Q: The target is a P-II family nitrogen regulator from Methylococcus: MKLVTAIISSHKLDEAREALLDIGATGLTVSRILGDGFERHGPRTDDCLLKLEILAAERLADTVVASIIGILGTEAADDARILVFEPEQAVRIRTLEIGDEAIG

The starting design is an 83-residue minibinder: SPILDEFARKVEAGDIDFKLLRKAFSQIPKVLDEPEGRAYLKRILEMAMEKMKEMEKTASGEKRKELQIMMLGVTPAIRALSN

Predicted structure:
């Protein structure tokens, strides 16, 4: 199981959701990124960034990365990075599912 | 898959259609447990990578950046089909 994270521009969200659904990725969380800190009050463009967190089965992780890179294209944010983490455990509280079963 | 066949035809003709490339990624989960389909899709993506490397040598500006980004996406796609 992997957690894939990416930062995208908000206008890419619909395309990213569609691409992730096409590959069967169901563990998507979207967060709005607000301002950085006092040193970076400036551009309102920071308000347009979204953080994607995709909890994916091990075998799907590379496909998730490929799909997100394909969505970013030449309009990637200047410092966009894709990080892949390995969670020790996932638990779905409502169903008591553990591991890969908790993803979706 | 009609999408994969159209993509393969264009790659063999030396044409990389980035919309079809993105759609080819959606086929990866469908072939992971099917050795013939996995090998077919992997071969097509490897051919597309080689063609994009050639196109990059003569591309400039925004086209070159687009090629470089697509090649970054194809790398993990090939890795997914290699496991």
């Amino acid at each position: 199981m992997k957690l894939v994270t990416a930062i995208i521009s908000s206008h890419k969200l619909d395309e990213a959701r569609e691409a992730l659904l096409d590959i069967g990725a169901t563990g998507l969380t979207v967060s709005r990124i607000l301002g950085d800190g006092f040193e970076r009050h400036g551009p309102r463009t920071d308000d347009c960034l979204l953080k994607l967190e995709i909890l994916a089965a091990e075998r799907l992780a590379d496909t998730v990365v490929a799909s997100i890179i394909g969505i970013l294209g030449t309009e990637a944010a200047d410092d966009a990075r894709i990080l892949v983490f390995e969670p020790e455990q996932a638990v779905r509280i409502r169903t008591l599912e553990i591991g890969d079963e908790a993803i979706g | 898959s009609p999408i994969l066949d159209e993509f393969a035809r264009k790659v063999e003709a030396g044409d990389i259609d980035f919309k079809l490339l993105r759609k080819a990624f959606s086929q990866i989960p469908k072939v992971l447990d099917e050795p013939e389909g996995r090998a077919y899709l992997k071969r097509i993506l490897e051919m597309a990578m080689e063609k994009m490397k050639e196109m990059e040598k003569t591309a400039s500006g925004e086209k070159r950046k687009e090629l470089q980004i697509m090649m970054l996406g194809v790398t993990p796609a090939i890795r997914a089909l290699s496991n």

How does it sit?

A: Its second and fourth helices lie against a helical face of the target. From helix 2, R22 forms a salt bridge with target E15, F25 meets target A66, and P29 rests on target I23, L60 and T63. In the following loop, L32 and D33 engage target R59. From helix 4, L72 touches target I69, P76 covers target D62, V65 and A66, and R79 pairs with that same D62. All structures and binding effects here are computed, not measured.

Q: Is R79->K in the binder predicted to weaken or strengthen its association with the target?

A: It does neither. Lysine keeps both the packing and the salt bridge with target D62, so either long, positive side chain seems to serve. The starting design remains the current lead.

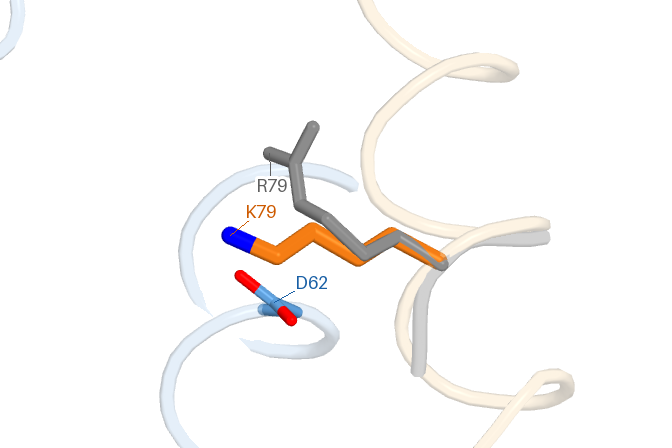
R79->K beside target D62, with the old side chain gray, the new one orange and target residues blue. Dashes in these pictures mark polar contacts in a single prediction; the text goes by what most predictions agree on, which may be fewer bonds.

Q: What is the expected affinity change for E62->N/I69->D/R79->H?

A: A decrease, and the complex cannot be placed reliably. Binder I69 originally lies against target G73, where aspartate would put a charge. Histidine is shorter than R79 and mostly neutral, a poorer partner for target D62. Either could contribute, while binder E62 has no lasting contact to lose.

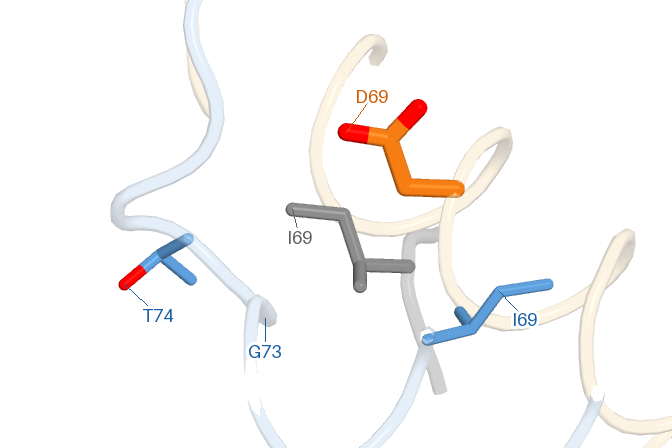
I69->D with target I69, G73 and T74.

Q: Is K65->S/M70->N/A80->K modelled as a stronger or weaker binder than the current lead?

A: Much weaker, with no dependable binding position. Asparagine replaces the nonpolar M70 that covers target G70, and a long lysine may not fit where A80 grazes target D62 and T63. Binder K65 makes no regular contact. The individual effects cannot be separated.

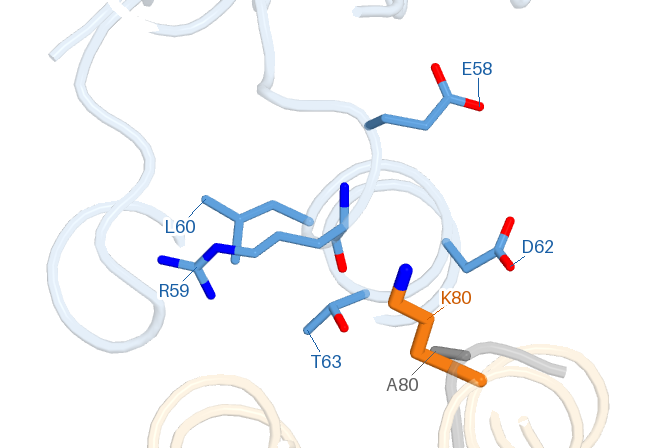
A80->K with target E58, R59, L60, D62 and T63.

Q: Does P29->N/K65->S/I69->L give better predicted affinity than the current lead has?

A: No, poorer affinity, and the docking is uncertain. Binder P29 sits on the largely nonpolar patch of target I23, L60 and T63, which plausibly suits its ring better than a polar amide. The accompanying substitutions may also matter.

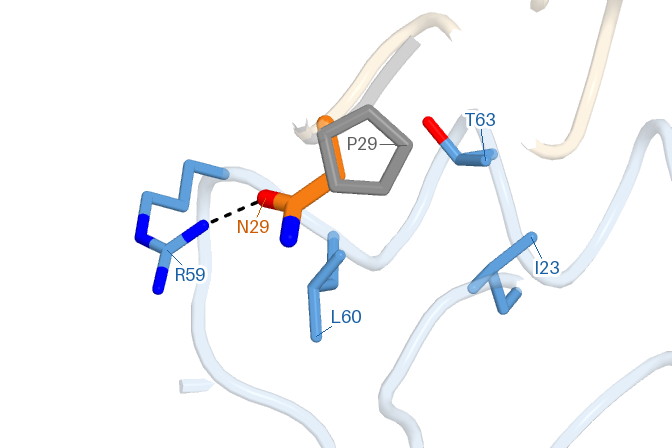
P29->N with target I23, R59, L60 and T63.

Q: Should K23->Q/L72->F weaken or strengthen the modelled association?

A: It weakens it greatly, leaving no trustworthy arrangement. Binder K23 has no stable partner, whereas L72 rests against target I69. A rigid aromatic ring may be too bulky there, though it is not tested alone.

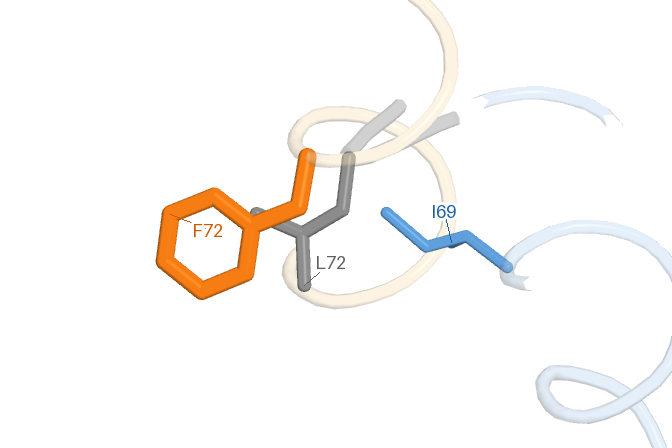
L72->F beside target I69.

Q: What affinity change is expected from R22->S/G73->V?

A: A large decrease, with the binder's placement unresolved. Serine cannot reproduce the salt bridge from R22 to target E15 and is probably too short for its hydrogen bond to the target G70 backbone. Valine also adds bulk where binder G73 skims target A66 and I69.

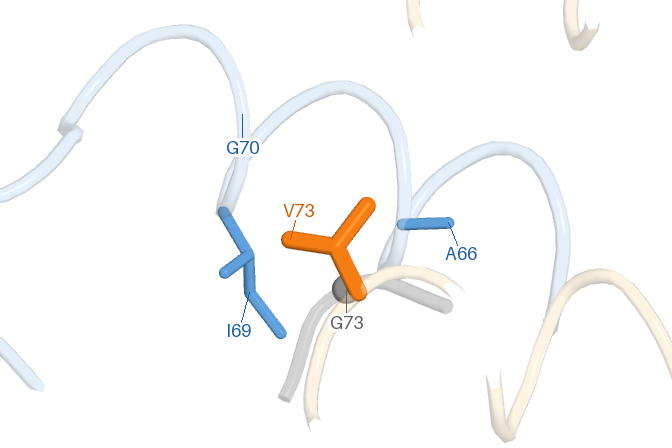
G73->V with target A66, I69 and G70.

Q: Is L32->I/D33->H predicted to bind more strongly or more weakly?

A: Far more weakly, and no convincing complex emerges. Both original residues engage target R59, L32 by packing and D33 by a salt bridge. Histidine removes the negative charge while isoleucine changes the shape, so the loop probably loses its hold on that arginine.

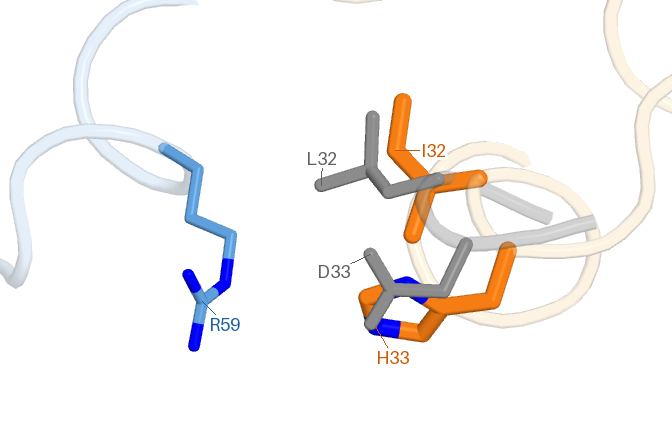
L32->I/D33->H beside target R59.

Q: Does P76->F improve on the current lead's computed affinity?

A: Yes, and it becomes the current lead. Proline touches target D62, V65 and A66; phenylalanine covers V65 and A66 and reaches target I69. Binder A80 now settles against target D62. The larger ring likely buries more nonpolar surface, and removing proline may also steady helix 4.

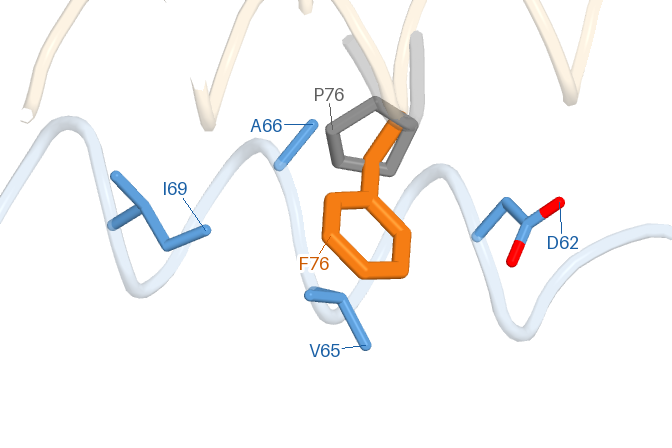
P76->F with target D62, V65, A66 and I69.

Q: Does S26->T/I28->F/E66->D weaken or strengthen the predicted association?

A: It weakens it. Threonine fits against target A19, D22 and I23 more closely than serine, binder F25 gains contacts, and D66 still touches target T74. However, F28 loses the contact I28 has with target T63, and binder M70 leaves target G70. Added contacts evidently do not guarantee a better fit.

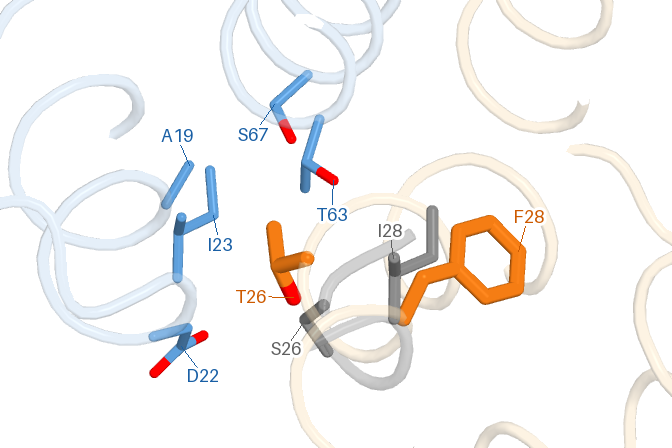
S26->T/I28->F with target A19, D22, I23, T63 and S67.

Q: What is the expected affinity change for M52->L/K65->R?

A: An increase, making this the current lead. Neither position consistently touches the target before or after. Elsewhere, binder F18 gains target G73, while binder P29 and M70 lose target L60 and G70, respectively. The contacts offer no clear explanation.

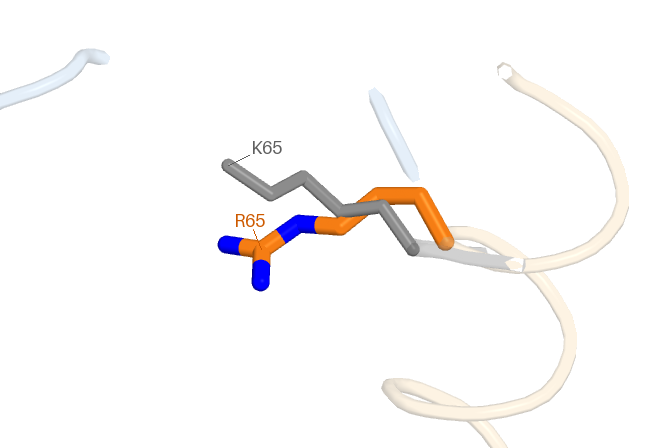
K65->R, with no target residue near enough to draw.

Q: Is P29->R a stronger or weaker binder in the predictions?

A: Much weaker. Proline touches target I23 and T63 in the current lead; arginine touches I23 and L60 instead, and binder F18 loses target G73. Together with the asparagine mutant, this suggests that the patch prefers a compact, nonpolar residue.

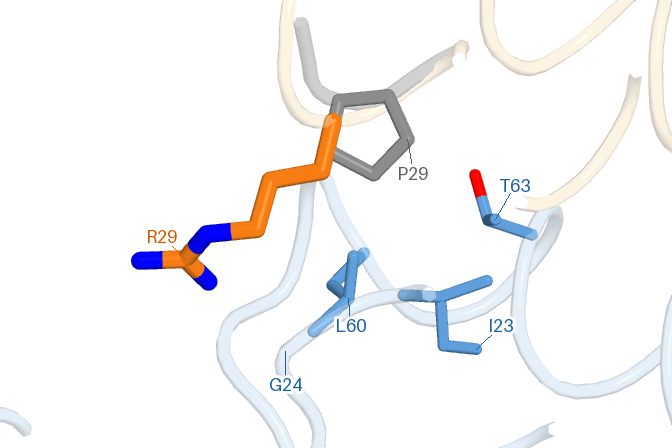
P29->R with target I23, G24, L60 and T63.

Q: Does D17->N/L45->F/N83->Q give better modelled affinity?

A: Yes, and all three carry forward into the current lead. Binder positions 17 and 45 stay out of contact. N83 only brushes target D62, whereas the longer glutamine reaches target R59, and binder R65 now meets target A77. These contacts may help, but no substitution can be credited alone.

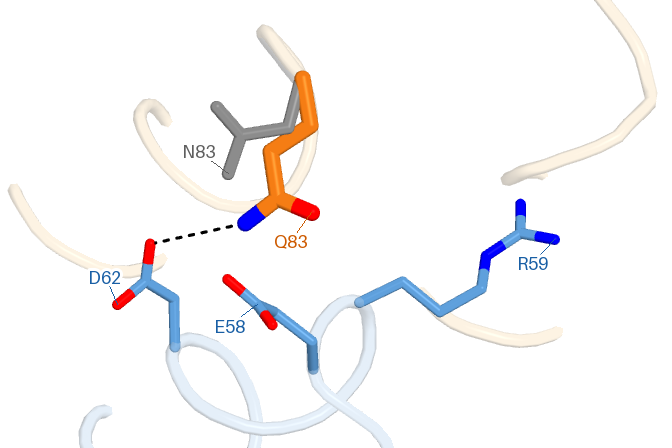
N83->Q with target E58, R59 and D62.

Q: Is G14->A/I69->T expected to weaken or strengthen the association?

A: Neither, so the current lead stays. Binder I69 lies on target G73 and T74, while threonine only grazes target I69 and G73. Binder F18 picks up target G70, perhaps compensating, and position 14 remains out of contact. A large hydrophobic residue at binder position 69 appears dispensable here.

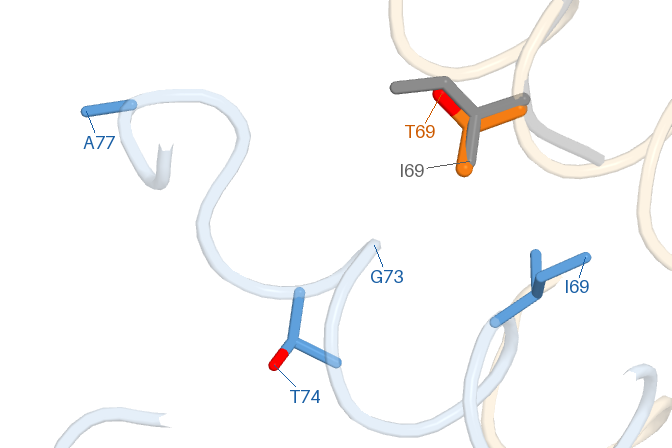
I69->T with target I69, G73, T74 and A77.

Q: What affinity change is predicted for Q83->M?

A: None to speak of. Methionine lies against target R59 as glutamine does, although binder R65 loses target A77. Reach may matter more than the amide at this position. Glutamine is retained.

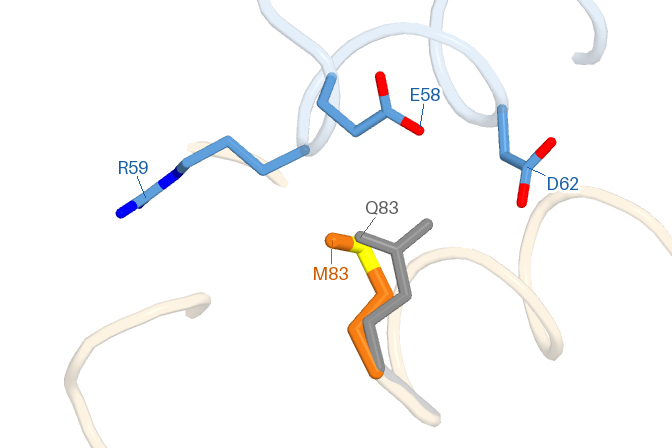
Q83->M with target E58, R59 and D62.

Q: Is F25->A/E66->Q/F76->L computed to be stronger or weaker than the current lead?

A: Far weaker. Alanine loses the contact between F25 and target A66, and Q66 only brushes target T74. Leucine keeps just target V65 from the broad footprint of F76, and binder A80 leaves target D62. Shrinking both aromatic residues probably leaves the interface underfilled, despite R22 packing closer to target E15.

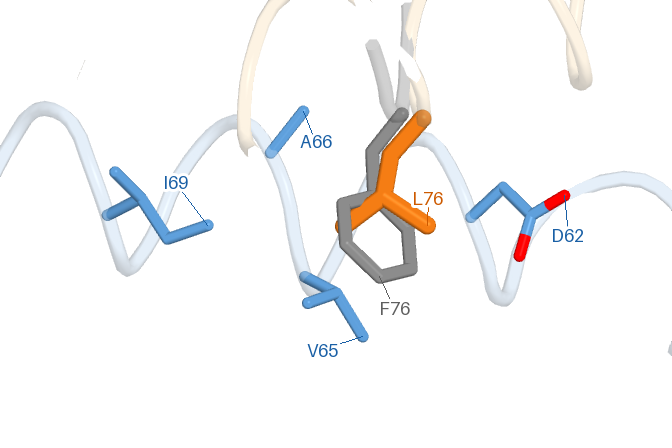
F76->L with target D62, V65, A66 and I69.

Q: Does T58->S give better predicted affinity?

A: No, about equal affinity, and it is not kept. This position in binder helix 3 has no persistent target contact with either residue, so losing a methyl group plausibly matters little.

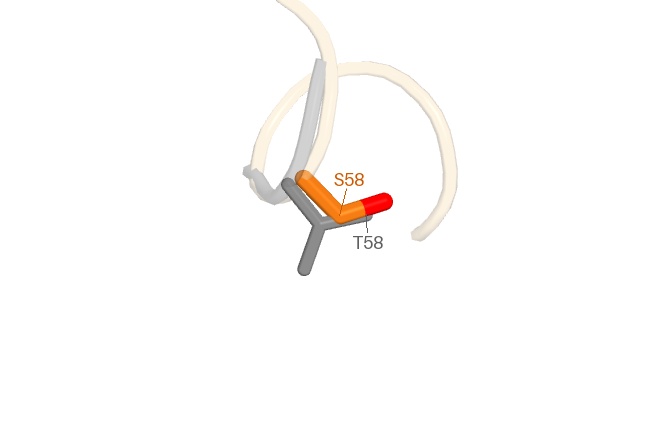
T58->S, with no target residue near enough to draw.

Q: Does S26->I/G73->L/F76->N weaken or strengthen the computed association?

A: It weakens it sharply, and the binding position becomes uncertain. Isoleucine puts a hydrophobic group where S26 meets the acidic target D22. Leucine may crowd target A66 and I69, and asparagine replaces the ring covering target V65, A66 and I69. Any of these could be costly.

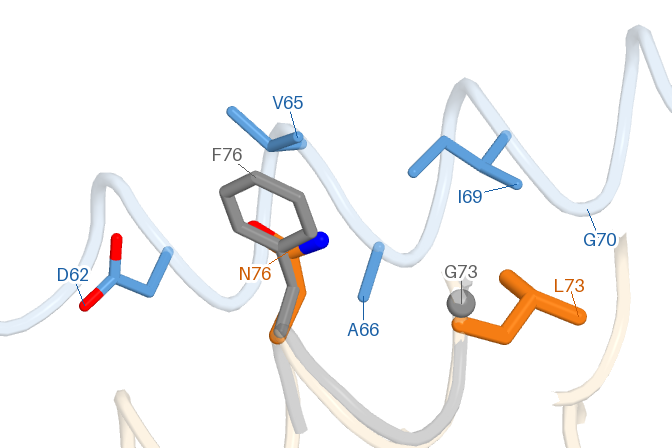
G73->L/F76->N with target D62, V65, A66, I69 and G70.

Q: What is the expected affinity change for L32->E/R65->S?

A: Essentially none, so the current lead stands. Glutamate keeps the packing on target R59 and adds a salt bridge, but binder D33 loses its own, so the arginine effectively swaps partners. Serine gives up the packing and backbone hydrogen bond between R65 and target A77, which suggests those are not essential. Binder F76 also loses target I69, amid other small shifts.

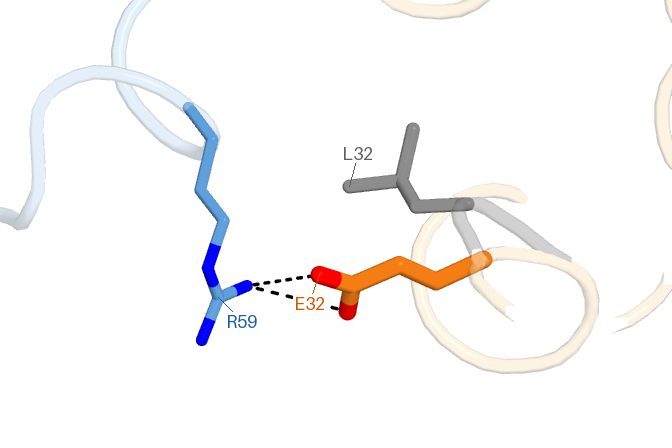
L32->E beside target R59.

Q: Which design comes out best overall?

A: The one carrying D17->N/L45->F/M52->L/K65->R/P76->F/N83->Q. It is predicted to bind far better than the starting design, with a confidently modelled interface. Its sequence is: SPILDEFARKVEAGDINFKLLRKAFSQIPKVLDEPEGRAYLKRIFEMAMEKLKEMEKTASGEKRRELQIMMLGVTFAIRALSQ

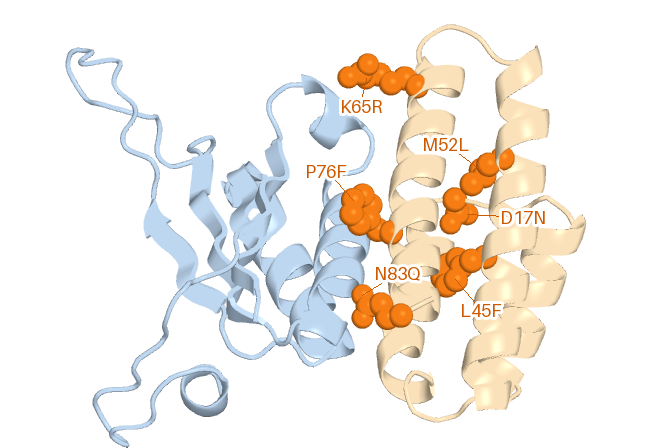
The final complex, with the target pale blue, the binder pale orange and side chains that differ from the start shown as orange spheres.

Q: What does this target want from a binder?

A: The predictions favor a nonpolar center bordered by complementary charges. The clearest preferences, each isolated by a single substitution, are phenylalanine over proline at binder position 76, covering target V65, A66 and I69, and proline over arginine at position 29, against target I23 and T63. Combined mutants also support keeping binder F25, I28 and L72.

Around that center, the predictions favor binder R22 facing target E15, arginine or lysine at position 79 facing target D62, and an acidic residue in the loop at 32 or 33 facing target R59. Glutamine or methionine at position 83 can reach that arginine too, and binder positions 65 and 69 allow some latitude.

They argue against polar or charged residues at binder position 29, shrinking the central aromatics, removing the charge partners, and adding bulk at binder positions 72, 73 or 80. Most of those warnings come from combined substitutions, so they are less certain for any one position.